Q: The target is the DUF4325 domain-containing protein from Butyrivibrio.
Target sequence: MSTIDIDGIFAPGEVVYNNFHISSTKTMEEQWDNLHEDLIQVEYEGGLILDIGWYPECDPTGRFIINLIKDYNWENPLKRIEAKNIGEMYRAINAIIVEFIQKKNY
Starting binder, an 84-residue minibinder: QSFPEFLVEMFEKRSRELLEDFREAKRSGGATETQVALAEHRLSRKLGDRGEHLIKVVAGDPELARRLRAIWDYYQARYEELAQ

Computed backbone of the complex, before any changes:
């Protein structure tokens, strides 16, 4: 089973929750029971949380939702990206880290 | 078992696990303020927006809808006790 390299791709954040068991080598239909709304949560300096889930839960027709939240303002994320697959999810994570963590554009 | 029945079972399983996470975070002397807040948030959104979505999915099956409501009521009450 392929799993995400948590420490490598989220640096310099601290992964505080990881329930990610989705394989890049399976279709979403094949692994629908791993498609949870609560997959990964990462803490960054400055009151930032990166929150990743799949919606609708356990629905293979869903998508990843990648939210960057500041100061627990879940209603108004600094950035929200939808991703249809793991490749898009990785690119979304990297884009958020570059813009908001490295460049601090918030 | 049907797909809606499985979703209700998964909802119960996830609600139980998230409640346990939140309870443990509040009990642990080592949990950070962020860890506690996030554990609470995971449970709160499961019972809120996600519970509401599932109610719609099972609306056409009265027996399953009654079962979901009982599960939701149980975990909502446990959440409220813990969150105060």
């Amino acid at each position: 089973m392929s799993t995400i390299d948590i420490d490598g791709i989220f640096a310099p954040g601290e992964v505080v929750y990881n329930n990610f068991h989705i394989s890049s080598t399976k279709t979403m239909e094949e692994q629908w029971d791993n498609l949870h709304e609560d997959l990964i949560q990462v803490e960054y300096e400055g009151g930032l949380i990166l929150d990743i889930g799949w919606y609708p839960e356990c629905d293979p027709t869903g998508r990843f939702i990648i939210n960057l939240i500041k100061d627990y303002n879940w209603e108004n994320p600094l950035k929200r990206i939808e991703a249809k697959n793991i490749g898009e999810m990785y690119r979304a994570i990297n884009a958020i880290i570059v813009e908001f963590i490295q460049k601090k554009n918030y | 078992q049907s797909f809606p029945e499985f979703l209700v079972e998964m909802f119960e399983k996830r609600s139980r696990e998230l409640l346990e996470d939140f309870r443990e975070a509040k009990r642990s002397g080592g949990a950070t303020e962020t860890q506690v807040a996030l554990a609470e948030h995971r449970l709160s959104r499961k019972l809120g927006d996600r519970g509401e979505h599932l109610i719609k999915v099972v609306a056409g099956d009265p027996e399953l809808a009654r079962r979901l409501r009982a599960i939701w009521d149980y975990y909502q009450a446990r959440y409220e006790e813990l969150a105060q």
Every structure and outcome discussed here is computed; no binding has been measured. Each design is compared with the template, meaning the best design so far. The first mutation is Arg42Ile, in the binder's second helix. In which direction does it push predicted binding?

A: Downward, and by a large margin. In the template, Arg42 packs against the target's Tyr17, Asp38 and Gln41, and also hydrogen-bonds to Gln41. With Ile42 the model no longer places the binder confidently, so no new contacts can be read. A likely reason is that isoleucine offers neither charge nor hydrogen bonds to a polar, partly acidic spot. The template keeps Arg42.

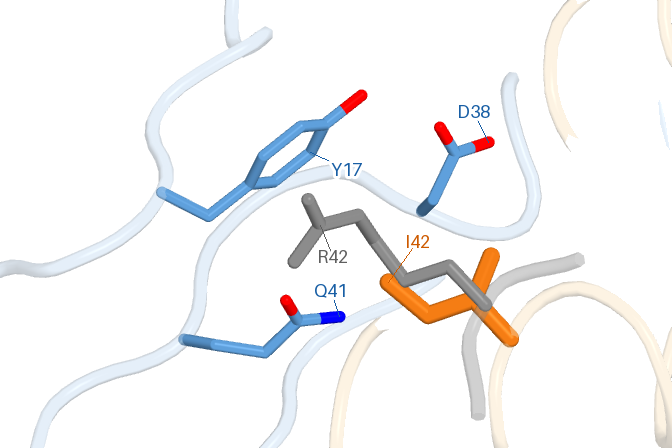
Close-up of Arg42Ile, with the old side chain in gray, the new one in orange and the target's Tyr17, Asp38 and Gln41 in blue. Only one of the repeated predictions is pictured each time, with dashes for its possible hydrogen bonds; the text follows the consensus of the predictions, so the two can differ.

Q: Next is Lys13Arg, in the binder's first helix. Should I expect it to boost binding?

A: No, expect no real change in the prediction. Lys13 has no steady contact with the target, and neither does Arg13. The swap also keeps the positive charge, so there is little reason for the interface to respond. The template stays as it was.

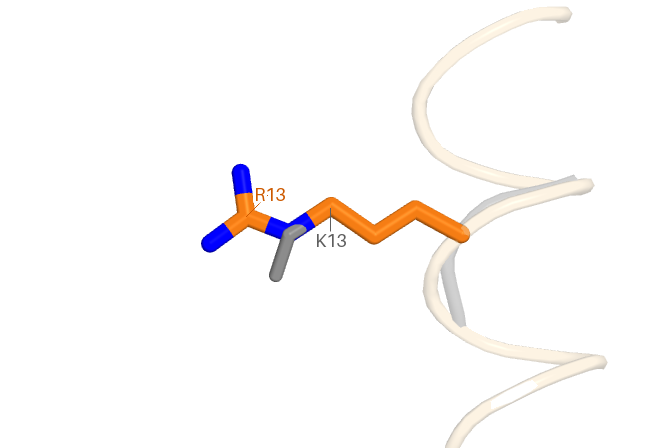
Close-up of Lys13Arg, where no target residue is close enough to be drawn.

Q: Arg50Asn is near the end of the contact surface on helix 2. How does this variant compare with the template in its predicted affinity for the target?

A: It matches the template closely. Arg50 packs on the target's Glu37 and Tyr55 and forms a salt bridge with Glu37. Asn50 has only slight contact with Glu37 and Glu57. Elsewhere, the binder's Thr34 gains packing on Ile49. Losing a salt bridge at no predicted cost suggests that this one contributes little, perhaps because other basic residues sit nearby. The template still has Arg50.

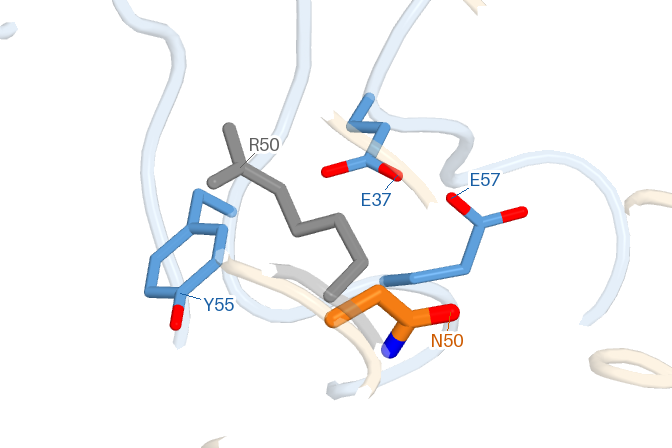
Close-up of Arg50Asn, with the target's Glu37, Tyr55 and Glu57.

Q: Leu18Phe enlarges a side chain on helix 1. Does it reduce the binder's affinity for the target?

A: No, the prediction leaves it about as it is. Leu18 only grazes the target's Tyr17 and Asp38, whereas Phe18 packs on both. Other contacts shift too. Phe3 gains packing on Cys58 and Leu38 on Val16, while Arg14 trades its hydrogen bond to Tyr17 for one to His36, and Lys46 stops packing on Glu37. The gains and losses may simply offset each other. Leu18 stays in the template.

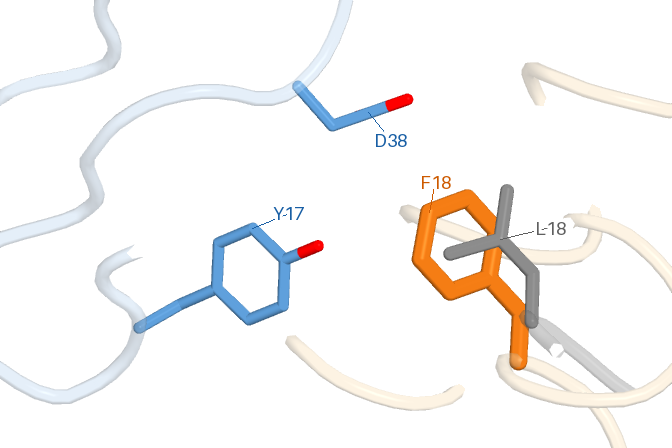
Close-up of Leu18Phe, with the target's Tyr17 and Asp38.

Q: Arg14Asn is also on helix 1, facing the target's loop around Asp38. How would you characterise its impact on the bound state?

A: The bound state is predicted to be destabilised. Arg14 hydrogen-bonds to Tyr17 and forms a salt bridge with Asp38. Asn14 loses both and barely reaches Glu57. Arg50 also loses its contacts with Glu37 and Tyr55, although Leu7 gains packing on Cys58, Glu33 on Tyr72 and Thr34 on Ile49. Asparagine is shorter and uncharged, so it probably cannot replace arginine beside an acidic residue. The template keeps Arg14.

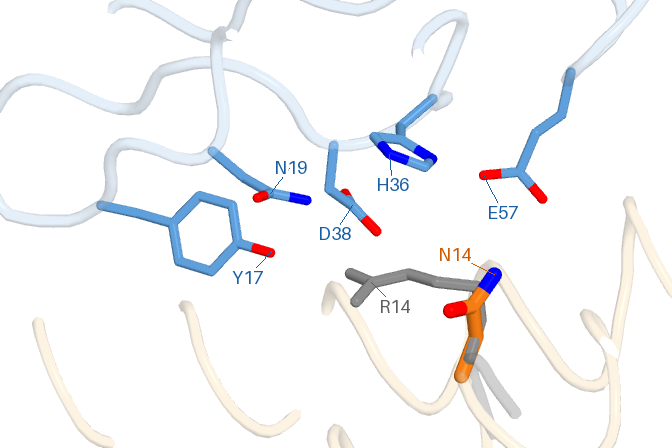
Close-up of Arg14Asn, with the target's Tyr17, Asn19, His36, Asp38 and Glu57.

Q: At the same position, Arg14His brings in a ring. In which direction does that push binding?

A: Downward again, according to the prediction. The hydrogen bond to Tyr17 and the salt bridge with Asp38 both disappear, and His14 makes only faint contact with His36 and Glu57. Histidine is often uncharged at neutral pH, so it is probably a weak stand-in for arginine here. Arg14 remains.

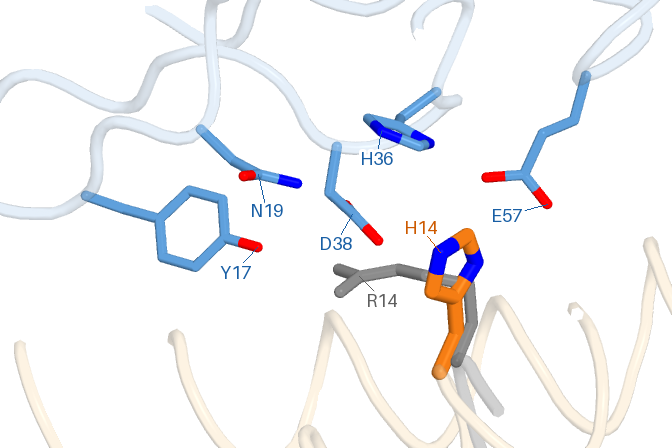
Close-up of Arg14His, with the target's Tyr17, Asn19, His36, Asp38 and Glu57.

Q: Back on helix 2, Arg42Phe puts an aromatic side chain opposite Gln41. Should I expect it to boost binding?

A: No, expect a steep decline in the prediction. Phe42 still packs on Asp38 and Gln41, but it loses Tyr17 and the hydrogen bond to Gln41. Around it, Arg45 loses its salt bridge with Asp51, Lys46 its packing on Glu37 and Arg50 its packing on Tyr55. New packing by Phe6 on Asp33, Glu33 on Tyr72 and Thr34 on Ile49 doesn't make up for this. As with isoleucine, a greasy side chain seems poorly matched to these polar neighbours. The template is unchanged.

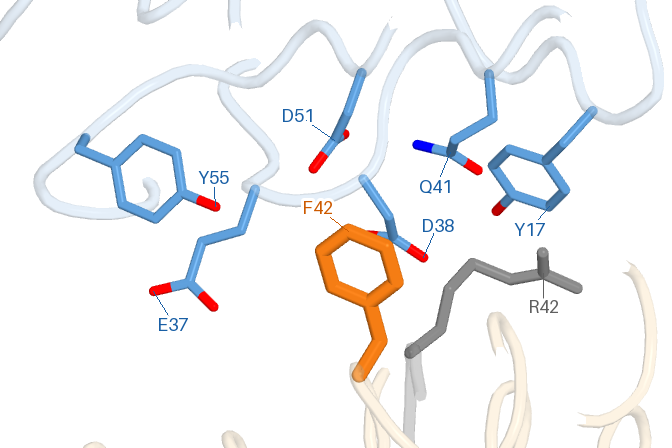
Close-up of Arg42Phe, with the target's Tyr17, Glu37, Asp38, Gln41, Asp51 and Tyr55.

Q: Arg42Glu reverses the charge at that position. How does the variant compare with the template in its affinity for the target?

A: It is predicted to fall far short. The model gives no reliable placement for the binder, so there are no contacts to compare with those of Arg42. Charge is the probable problem: glutamate would sit among the target's acidic residues, including Asp38, and like charges repel. Arg42 stays.

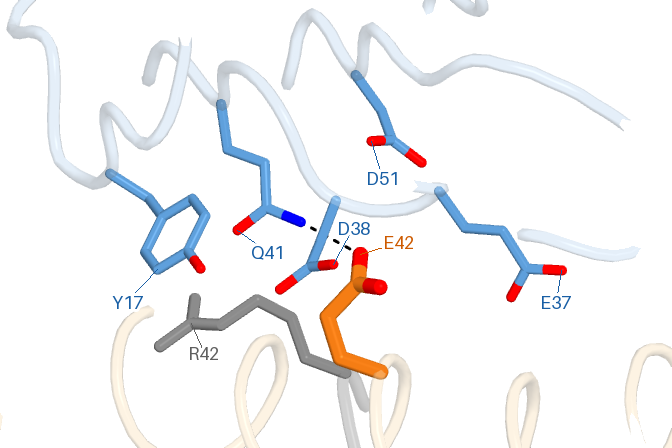
Close-up of Arg42Glu, with the target's Tyr17, Glu37, Asp38, Gln41 and Asp51.

Q: Arg42Asn puts a shorter, neutral, polar side chain there. Does it reduce the binder's affinity for the target?

A: No, it is predicted to raise it. Asn42 gives up the packing on Tyr17, Asp38 and Gln41 but keeps the hydrogen bond to Gln41. Nearby, Arg45 gains a hydrogen bond to Tyr55, Thr34 gains one from its backbone to Tyr72, and Glu33 packs on Tyr72. On the other side of the ledger, Lys46 loses packing on Glu37, and Arg50 loses its contacts with Glu37 and Tyr55. A small polar group may satisfy Gln41 while letting its neighbours settle better. Asn42 is carried forward into the template.

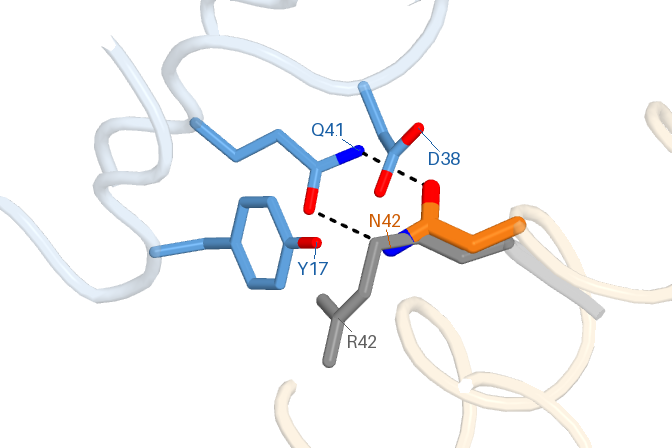
Close-up of Arg42Asn, with the target's Tyr17, Asp38 and Gln41.

Q: With Asn42 in place, Arg14Gln returns to helix 1. How would you characterise its impact on the bound state?

A: The bound state is predicted to be strongly destabilised. Gln14 forms hydrogen bonds to His36 and Glu57, but Arg14's hydrogen bond to Tyr17 and salt bridge with Asp38 are gone. Lys46 also loses a salt bridge with Asp38, and Arg45 its packing on Glu37, while Phe6 gains packing on Asp33. Glutamine can hydrogen-bond but has no charge, which again suggests that the positive charge matters here. The template keeps Arg14.

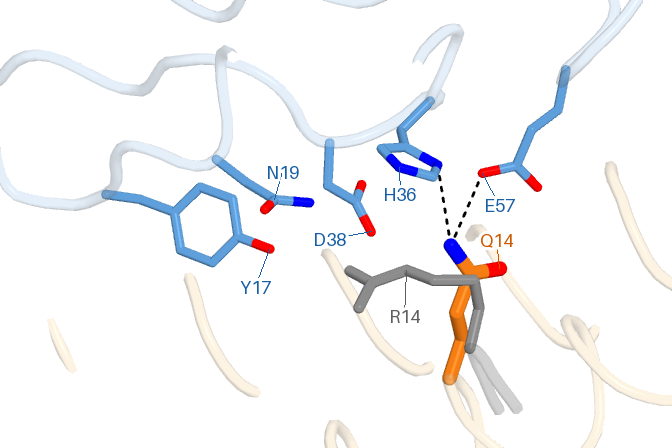
Close-up of Arg14Gln, with the target's Tyr17, Asn19, His36, Asp38 and Glu57.

Q: Arg45Ile is on helix 2, one turn along from Asn42. In which direction does it push binding?

A: Sharply downward in the prediction. Arg45 does several jobs in the template: it packs on Glu37 and Tyr55, hydrogen-bonds to Tyr55 and forms a salt bridge with Asp51. Ile45 only brushes Glu37 and Tyr55. Salt bridges from Lys46 to Asp38 and from Arg50 to Glu57 vanish as well, though Phe6 picks up packing on Asp33. Isoleucine cannot pair with an acidic residue, which probably accounts for much of the loss. Arg45 stays.

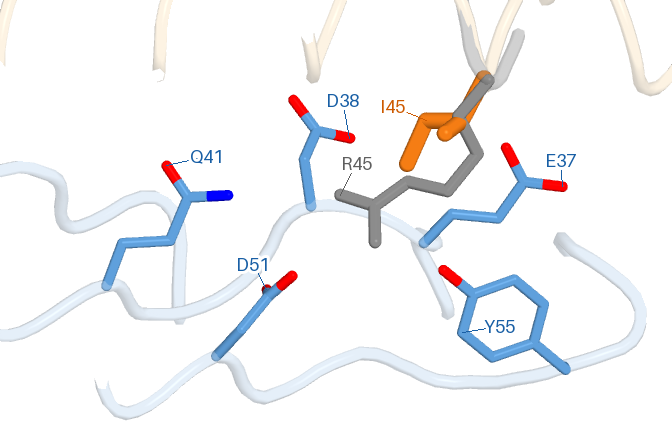
Close-up of Arg45Ile, with the target's Glu37, Asp38, Gln41, Asp51 and Tyr55.

Q: Asn42His changes the residue that entered the template earlier. Should I expect it to boost binding?

A: No, expect a large predicted decline. His42 keeps the hydrogen bond to Gln41 and even adds packing on Tyr17, Asp38 and Gln41. But Arg14 loses its salt bridge with Asp38, Leu38 its packing on Ile49 and Arg45 its hydrogen bond to Tyr55, although Arg45 gains a salt bridge with Asp38. The bulkier ring may disturb neighbouring contacts, so more contact at position 42 is not better in itself. Asn42 remains.

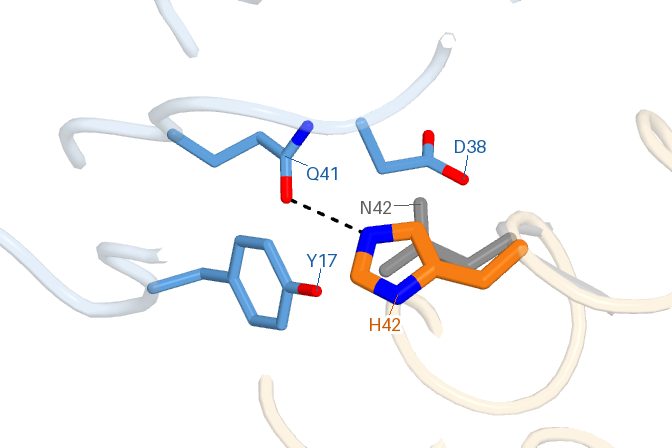
Close-up of Asn42His, with the target's Tyr17, Asp38 and Gln41.

Q: Glu33Asp shortens an acidic side chain at the start of helix 2. How does this variant compare with the template in its affinity for the target?

A: The prediction puts the two level. Glu33 packs on Tyr72, while Asp33 on the binder scarcely touches it. The charge is the same and only a peripheral contact weakens, so this packing seems to count for little. The template keeps Glu33.

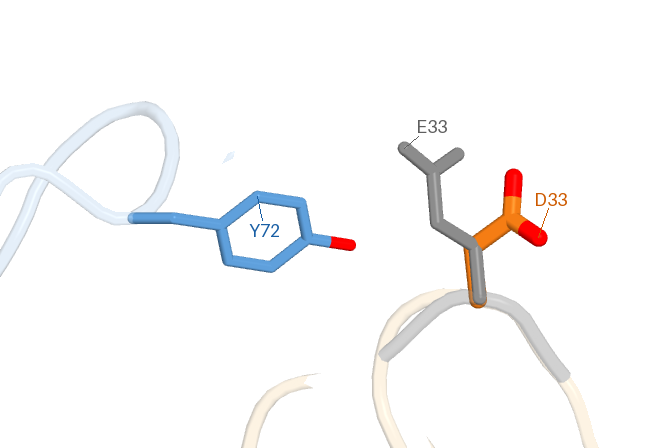
Close-up of Glu33Asp, with the target's Tyr72.

Q: Met10Phe is in the middle of helix 1. Does it reduce the binder's affinity for the target?

A: Yes, it is predicted to reduce it. Met10 touches the target's Asp33, His36 and Cys58 only lightly. Phe10 packs on His36, Glu57 and Cys58, yet the design does worse. The one loss seen elsewhere is Arg45's packing on Glu37. The contacts don't fully explain the result; a rigid ring may fit less easily than flexible methionine. Met10 stays.

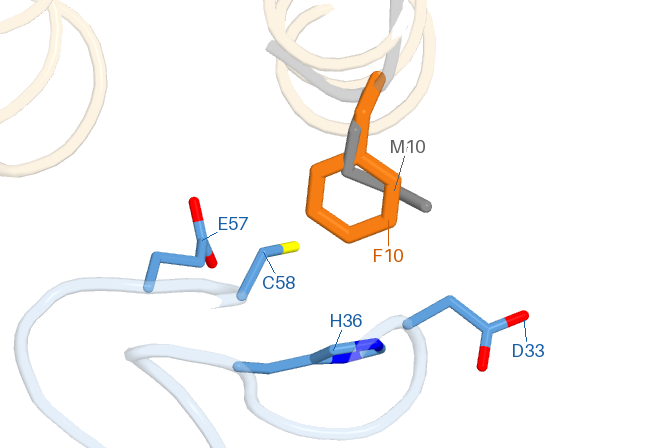
Close-up of Met10Phe, with the target's Asp33, His36, Glu57 and Cys58.

Q: Ala37Lys places a long, charged side chain on helix 2, near Tyr72. How would you characterise its impact on the bound state?

A: The bound state is predicted to be essentially unaltered. Both Ala37 and Lys37 pack on Tyr72. His41 gains a hydrogen bond to Trp74, while Thr34 loses its backbone hydrogen bond to Tyr72, which looks like an even trade. Ala37 is kept.

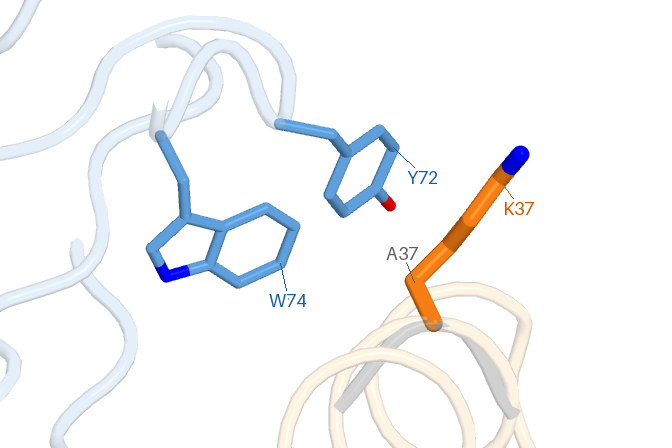
Close-up of Ala37Lys, with the target's Tyr72 and Trp74.

Q: Arg50Phe returns to the far end of the helix 2 contact surface. In which direction does it push binding?

A: Upward, in the prediction. In the Asn42 template, Arg50 packs on Glu37 and Glu57, forms a salt bridge with Glu57 and hydrogen-bonds to that residue's backbone. Phe50 keeps the packing on Glu57, and its own backbone hydrogen-bonds to Glu37. Arg14 gains packing on His36 and Lys46 on Glu57, though Asp49 now sits uncomfortably close to Glu37, a like charge. The contacts only partly explain the gain; the broad aromatic surface may suit this edge, with Lys46 still there to serve the acidic residues. Phe50 joins Asn42 in the template.

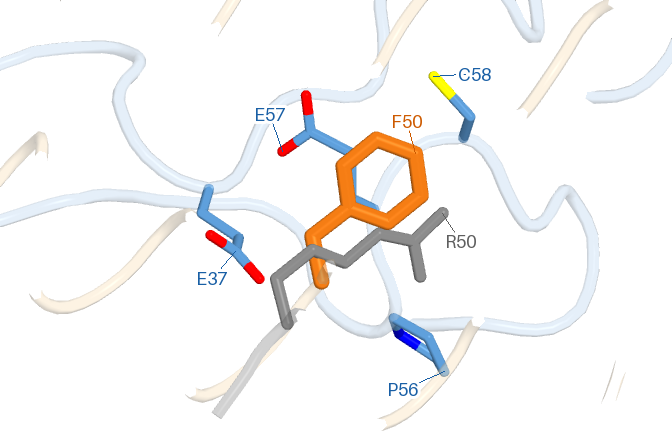
Close-up of Arg50Phe, with the target's Glu37, Pro56, Glu57 and Cys58.

Q: Phe50Lys puts a positive charge back at that position. Should I expect it to boost binding?

A: No, expect a large predicted decline. Lys50 packs on Glu37 and Tyr55 and forms a salt bridge with Glu37, and Asp49 is no longer close to Glu37. Against that, Phe50's contacts go, and Lys46 loses both its salt bridge with Asp38 and its packing on Glu57. The new charge pair apparently doesn't repay what the ring and Lys46 provided. Phe50 stays.

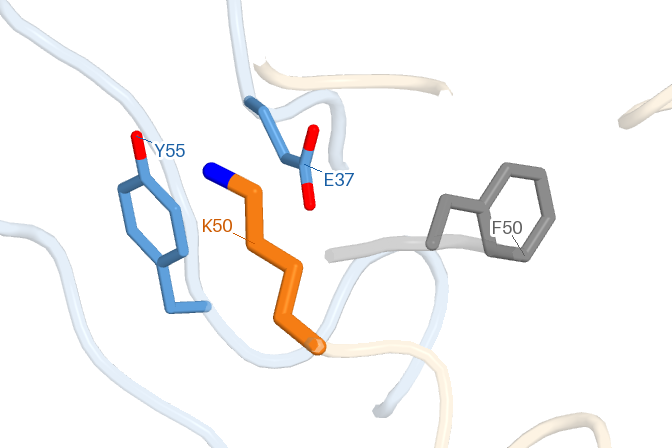
Close-up of Phe50Lys, with the old binder laid onto the new pose and the target's Glu37 and Tyr55 shown.

Q: Which design is the overall best, then?

A: The one carrying Arg42Asn/Arg50Phe, which is predicted to bind better than the starting design.
Final binder: QSFPEFLVEMFEKRSRELLEDFREAKRSGGATETQVALAEHNLSRKLGDFGEHLIKVVAGDPELARRLRAIWDYYQARYEELAQ

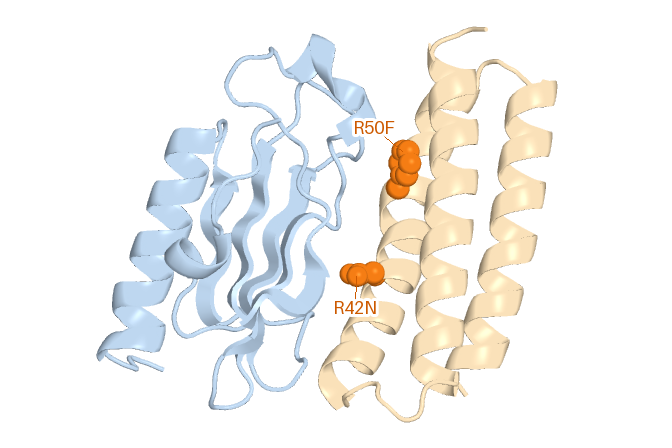
The whole final complex, with the target in pale blue, the binder in pale orange and the side chains that differ from the start as orange spheres.

Q: What does this target want from a binder?

A: The predictions favor positive charge where the target is acidic. Arg14, facing Asp38 and Tyr17, does worse as asparagine, histidine or glutamine, even when the replacement forms hydrogen bonds of its own. Arg45, facing Asp51 and Tyr55, fares badly as isoleucine, the only replacement tried. Lys46 reaches Glu37, Asp38 and Glu57 in the final model, but it was never mutated, so its importance is inferred from contacts alone.

Position 42, opposite Gln41, favors a small polar side chain. Asparagine beats arginine, while isoleucine, phenylalanine and glutamate all do much worse than arginine, and histidine much worse than asparagine. Bulk, grease and negative charge are best avoided there.

Position 50 favors phenylalanine, despite the acidic residues around it. Asparagine merely equals arginine, and lysine falls well below phenylalanine, so a salt bridge is no guarantee of a gain.

The nonpolar contacts, Phe3 and Phe6 on Trp32 and Leu38 among Val16, Ile49 and Trp74, look worth keeping, though they too are untested. Extra bulk needs caution: phenylalanine hurts at position 10 and brings nothing at 18. Positions 13, 33 and 37 tolerated the single change tried at each, so they seem less critical to the predicted interface.